The target is an N-terminal phage integrase SAM-like domain-containing protein from Bacillota.

Target sequence: MRDFLKIFVNLYGTSKWSPSTFSSKVSSIENYINPIIGDWKLNEITTKGLSKYYNDLLSVPEVPRSNRKATGRCVQPANIKKIHDIIRCALNQAIRWE

Starting nanobody, numbered sequentially: EVQLVESGGGLVQAGGFLRLSCELRGSAVSKYTMAWFRQAPGKEREFVAGMYKIMLYDEFVKGRFTISRDNAKSTVYLQMSSLKPEDTAIYFCARAEPGYALRNEGNYDYWGRGTQVTVSS

Every structure and change in binding described here comes from computation, not measurement.

The first candidate carries A101Q and N107R, both in CDR3, and is predicted to bind much more weakly than the starting design. The binder's Ala101 rests against the target's Asp39, to which Asn107 hydrogen-bonds. Arginine could in principle pair with that aspartate, but the model cannot place this candidate reliably, so the starting design remains the incumbent.

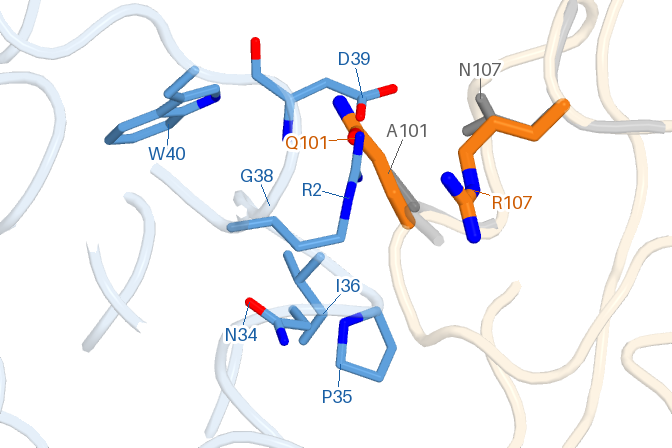
A101Q and N107R overlaid on the earlier pose near the target's Asn34 and Asp39, with old side chains gray, new ones orange and target residues blue. In every panel, a dashed line is a polar contact in that particular model; the discussion ignores those that don't recur across predictions.

For G99S with N107R, the model reports severely impaired binding and no dependable pose. Gly99 in CDR3 only grazes the target's Arg2 and Asn34. Both candidates so far swap the Asn107 hydrogen-bond partner for a long arginine, which makes that mutation a suspect.

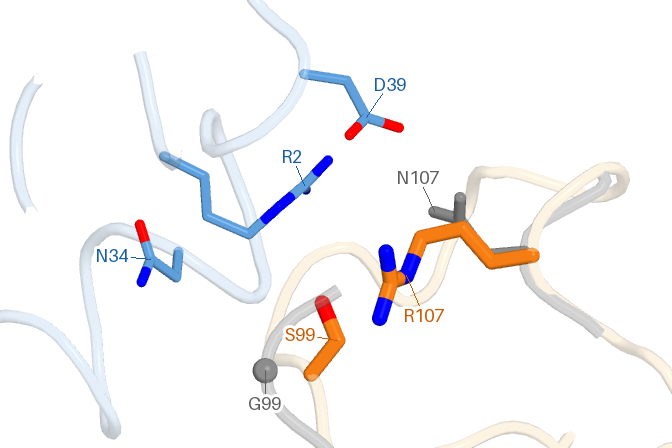
G99S and N107R overlaid near the target's Arg2, Asn34 and Asp39.

A binder with M55A, A101N and N107S is a far weaker predicted hit than the incumbent. Alanine shortens the CDR2 side chain lying against the target's Pro61, and serine may not reach the target's Asp39. Without a trustworthy pose, these remain guesses.

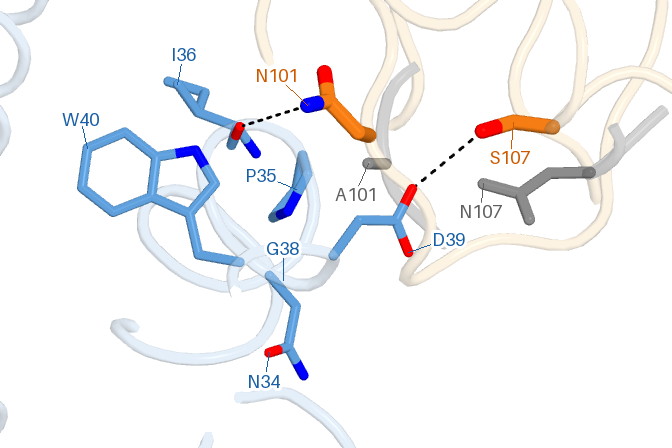
A101N and N107S near the target's Pro35, Gly38 and Asp39.

With K53R, I54L and L102E, the binder likely ranks far below the incumbent, and its position is unresolved. The CDR2 mutations are conservative, whereas glutamate puts a charge where CDR3's Leu102 covers the target's Pro35. That nonpolar ring plausibly prefers a greasy neighbor.

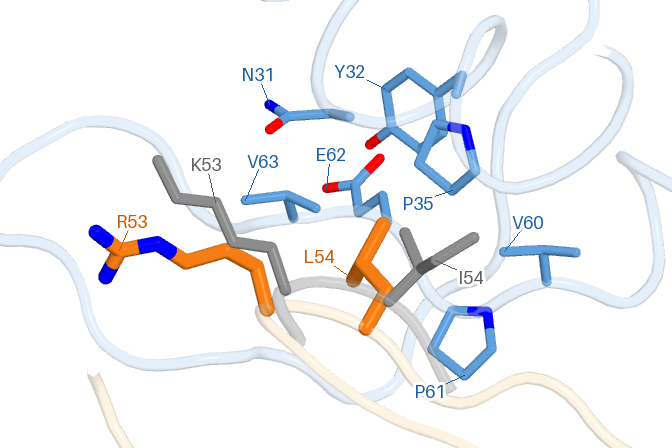
I54L and K53R overlaid near the target's Tyr32, Pro35, Val60 and Val63.

The predicted affinity conferred by A28T, I54L and A101S exceeds the incumbent's. Leu54 keeps isoleucine's contacts with the target's Tyr32, Ile36 and Val60, and trades Pro35 for Val63. Ser101 still rests on the target's Asp39 and adds hydrogen bonds to the backbone of Gly38 and Asp39. Position 28, in CDR1, has no lasting contact before or after. The credit cannot be divided, and all three carry forward into the new incumbent.

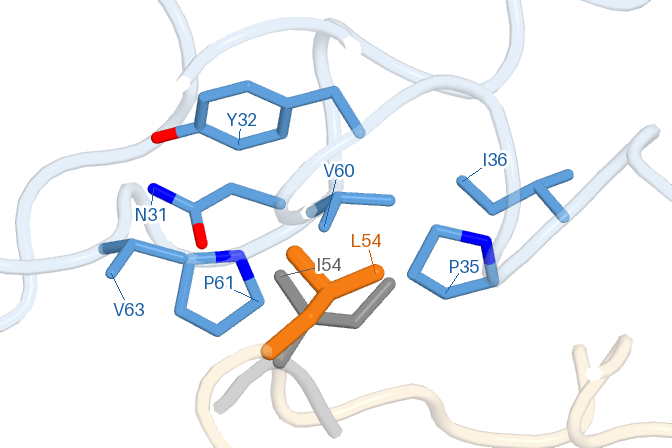
I54L among the target's Tyr32, Pro35, Ile36, Val60 and Val63.

On this prediction, M55Y, Y57F and Y100R would make binding much weaker. Tyr57 has no stable contact to lose, but Met55 lies against the target's Pro61 and Tyr100 against its Arg2. No reliable pose emerges, though replacing an aromatic ring with arginine could set two positive charges side by side.

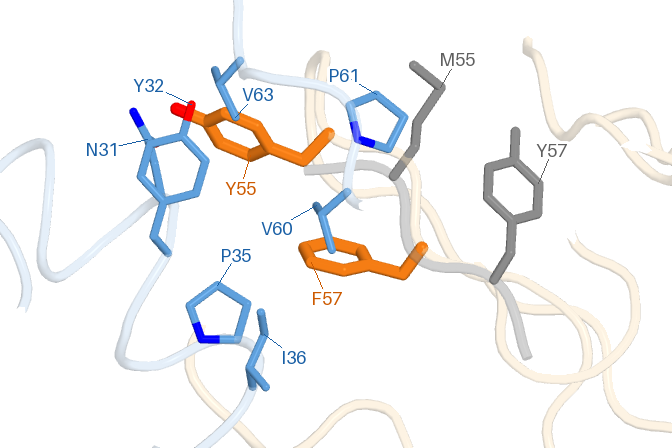
M55Y and Y57F overlaid near the target's Val60, Pro61 and Val63.

Modelling G99K, Y100R and N104Y gives sharply impaired binding, with no settled pose. Two positive side chains arrive at positions near the target's Arg2, while tyrosine replaces an asparagine that hydrogen-bonds to its Asp39. Either could be costly.

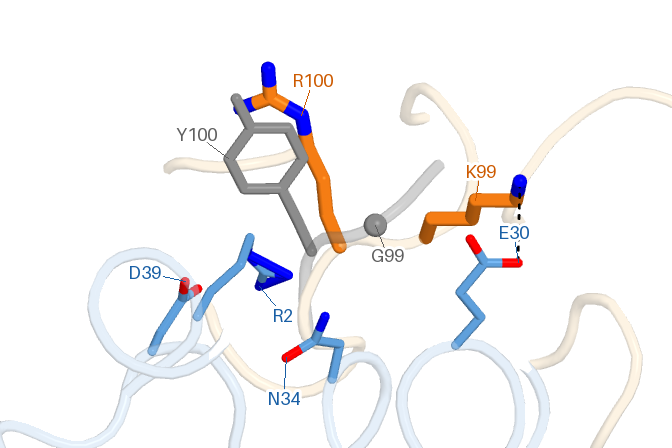
G99K and Y100R near the target's Arg2, Glu30 and Asn34.

The candidate with L56D, N104G and N107Y is computed to be a much weaker hit, and cannot be placed with confidence. It replaces both asparagines that hold the target's Asp39, and puts a charge where Leu56 meets the target's hydrophobic Ile36.

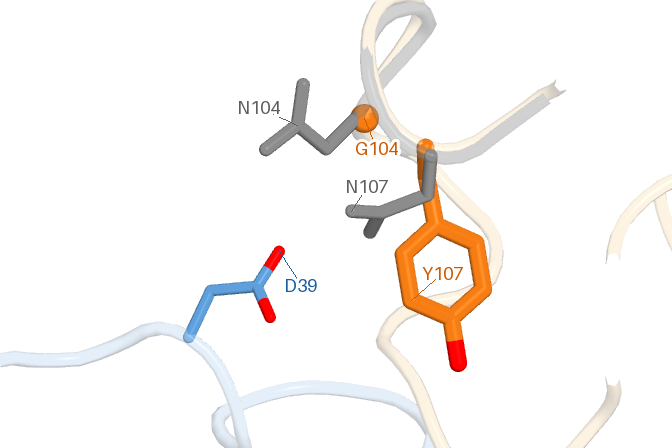
N107Y and N104G overlaid near the target's Asp39.

With L54V, L56M and G99A, the binder is expected to rank well below the incumbent, again without a credible pose. Valine may be too short to span the target's Tyr32, Ile36, Val60 and Val63 as Leu54 does. Methionine reshapes the contact with the target's Ile36, and alanine restricts a flexible point in CDR3.

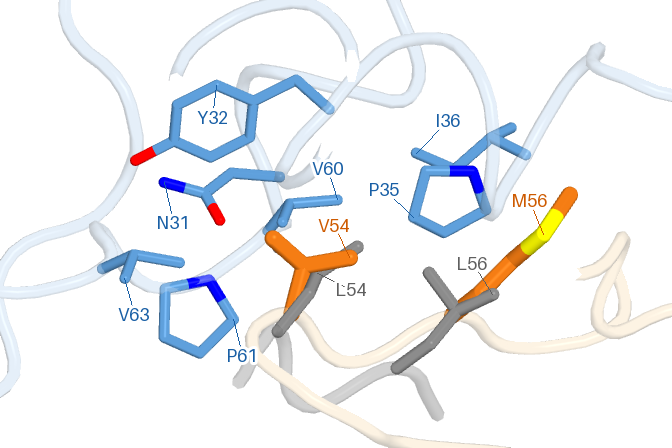
L54V and L56M near the target's Tyr32, Ile36, Val60 and Val63.

The modelled affinity with Y100R and N107Y trails the incumbent's by a wide margin, and the pose is uncertain. The mutations remove the ring against the target's Arg2 and the amide bonded to its Asp39. Every candidate with Y100R has fared badly, consistent with charge repulsion, although it never appears alone.

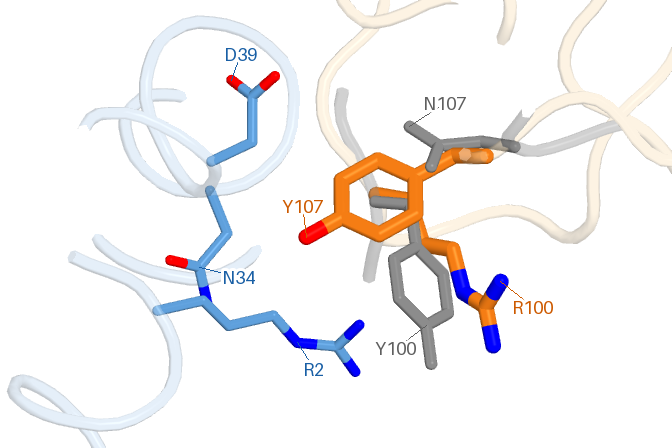
Y100R and N107Y near the target's Arg2, Asn34 and Asp39.

Together, K53R and L102Y are predicted to strengthen binding. In the incumbent, Lys53 only brushes the target's Asn31 and Val63, whereas arginine settles against Val63. Tyr102 keeps leucine's backbone hydrogen bond and packing with the target's Pro35, and aromatic rings generally suit proline. The gain comes despite Ser101 losing its bonds to the target's Gly38 and Asp39 backbone. Both mutations join the incumbent. With Arg53 and Leu54 now accepted, L102E looks the likeliest cause of the fourth candidate's loss.

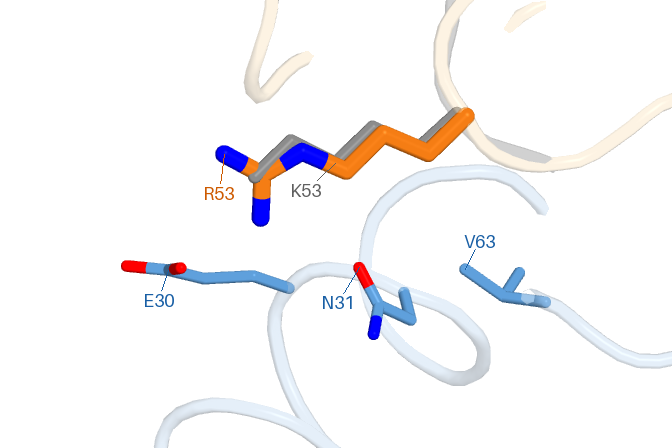
K53R near the target's Glu30, Asn31 and Val63.

For M55I and N107H, the model gives improved binding. His107 preserves the hydrogen bond to the target's Asp39 and also packs against it. Ile55 only skims the target's Val60 and Pro61, a looser contact than methionine had with Pro61, and Ser101 loses a bond to the target's Ile36 backbone. The contacts point toward histidine as the helpful change, but do not prove it. This candidate becomes the incumbent.

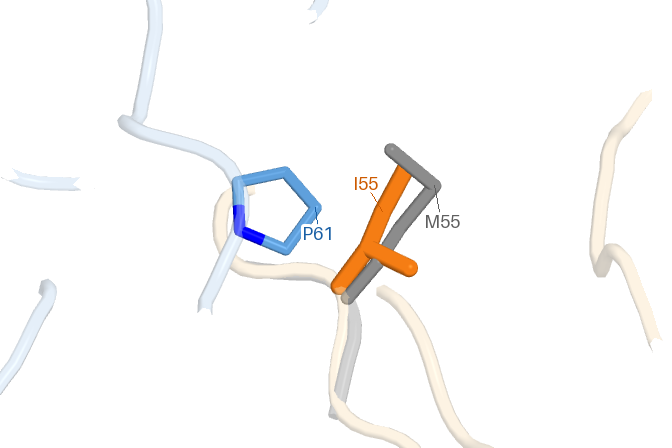
M55I beside the target's Pro61.

A binder with the reversions R53K and L54I is a far weaker predicted hit. Lysine again makes only glancing contact with the target's Asn31 and Val63. Isoleucine keeps the target's Tyr32, Pro35, Ile36 and Val60, but misses Val63, which leucine reaches. Both mutations loosen the grip on that valine, suggesting that it matters.

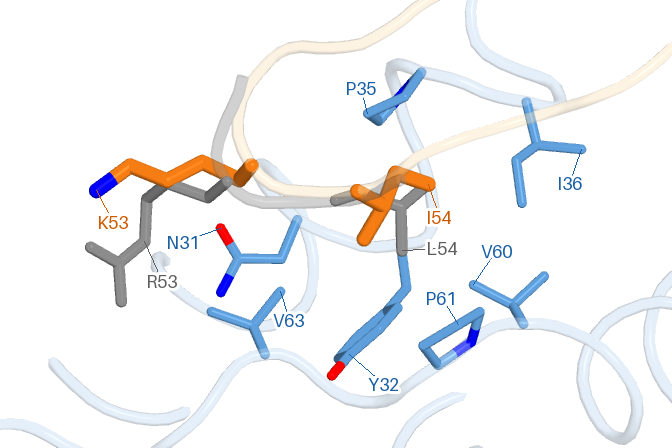
L54I and R53K near the target's Tyr32, Val60 and Val63.

With L54I, S101A and H107T, the binder likely ranks below the incumbent. Ile54 again misses the target's Val63. Ala101 retains serine's packing on the target's Asp39 and its backbone bond to Asn34, which needs no particular side chain. Thr107 makes no sustained contact, and Asn104 lets go as well, so both of their hydrogen bonds to Asp39 disappear.

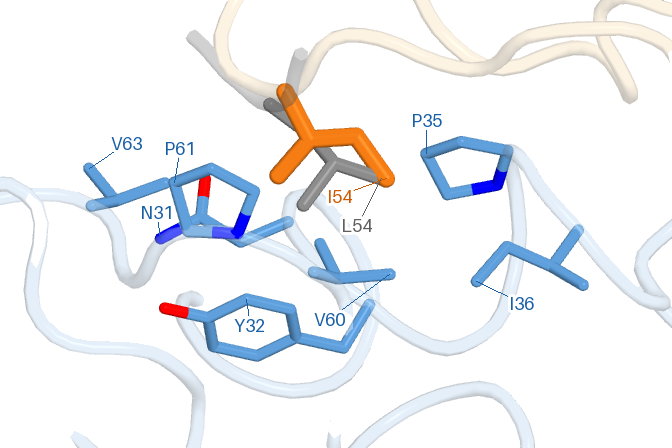
L54I among the target's Tyr32, Ile36, Val60 and Val63.

The affinity computed for R53S, S101L and Y102F falls far short of the incumbent's, with no convincing pose. Serine probably cannot reach the target's Val63 as Arg53 does, and leucine may crowd the spot beside its Asn34 and Asp39. Phenylalanine keeps a ring to face the target's Pro35, so it seems the mildest change.

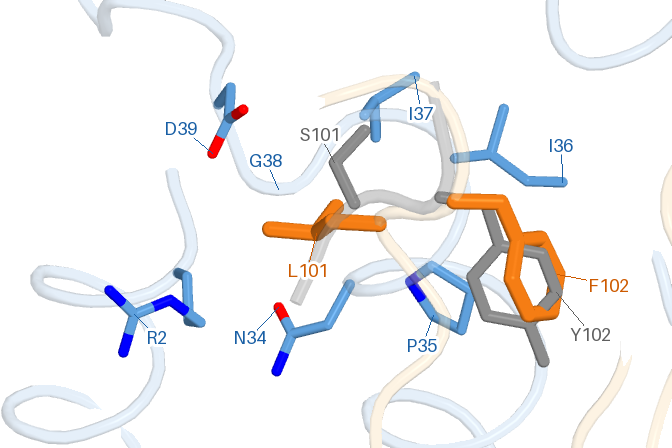
S101L and Y102F overlaid near the target's Asn34, Pro35 and Asp39.

On this prediction, L54V and L56E would greatly weaken binding. The pose is unresolved, but valine shortens the side chain that covers the target's hydrophobic patch, and glutamate offers its Ile36 a charge in place of leucine.

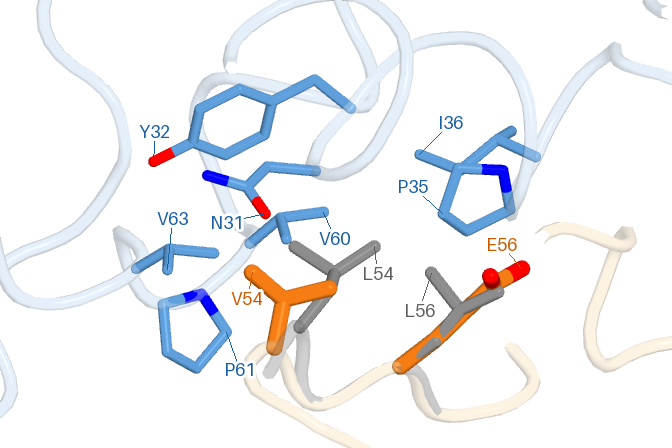
L54V and L56E overlaid near the target's Tyr32, Ile36 and Val60.

The model's verdict on R53H and L56G is heavily impaired binding, without a firm pose. Histidine has less reach toward the target's Val63 than arginine, and glycine removes the side chain resting on its Ile36.

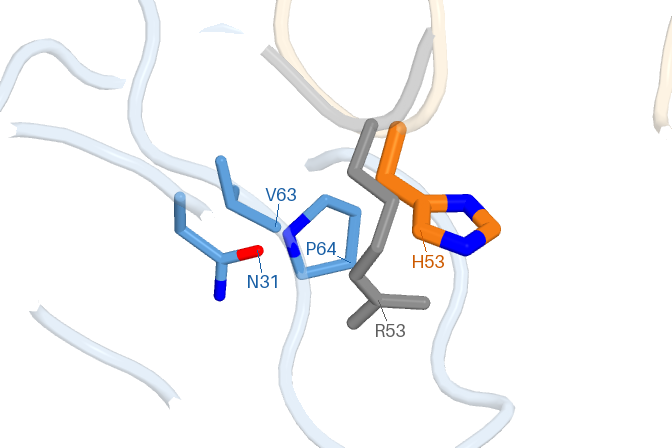
R53H overlaid near the target's Asn31, Val63 and Pro64.

The best design is therefore the twelfth candidate, carrying A28T, K53R, I54L, M55I, A101S, L102Y and N107H. It has a confidently modelled interface and is predicted to bind far better than the starting nanobody.

Final sequence: EVQLVESGGGLVQAGGFLRLSCELRGSTVSKYTMAWFRQAPGKEREFVAGMYRLILYDEFVKGRFTISRDNAKSTVYLQMSSLKPEDTAIYFCARAEPGYSYRNEGHYDYWGRGTQVTVSS

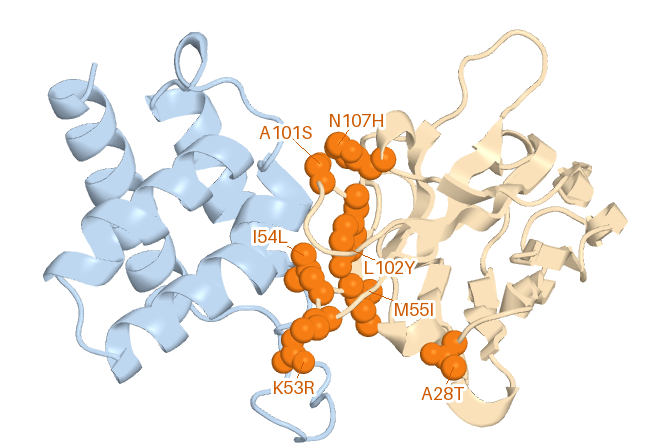
The final complex, with the target pale blue, the binder pale orange and side chains that differ from the start as orange spheres.

The predictions favor a binder that covers the target's hydrophobic patch with CDR2 and holds its Asp39 with CDR3. Leu54 spans the target's helical Tyr32, Pro35 and Ile36 and its loop residues Val60 and Val63. The long Arg53 adds to the cover on Val63, and Leu56 to that on Ile36. From the framework, Lys62 hydrogen-bonds to the target's Ser59.

In CDR3, the model prefers aromatic rings at 100 and 102, against the target's Arg2 and Pro35, and a small residue such as serine at 101. The backbone at 101 and 102 bonds to the target's Asn34 and Pro35, while Asn104 and His107 provide compact hydrogen-bond partners for Asp39.

The predictions disfavor positive charge near the target's Arg2, acidic residues at binder positions 56 and 102, shorter side chains at 53 and 54, and mutations that release the target's Asp39. Since every candidate combines mutations, these preferences are inferred from patterns, and none is established for a single residue.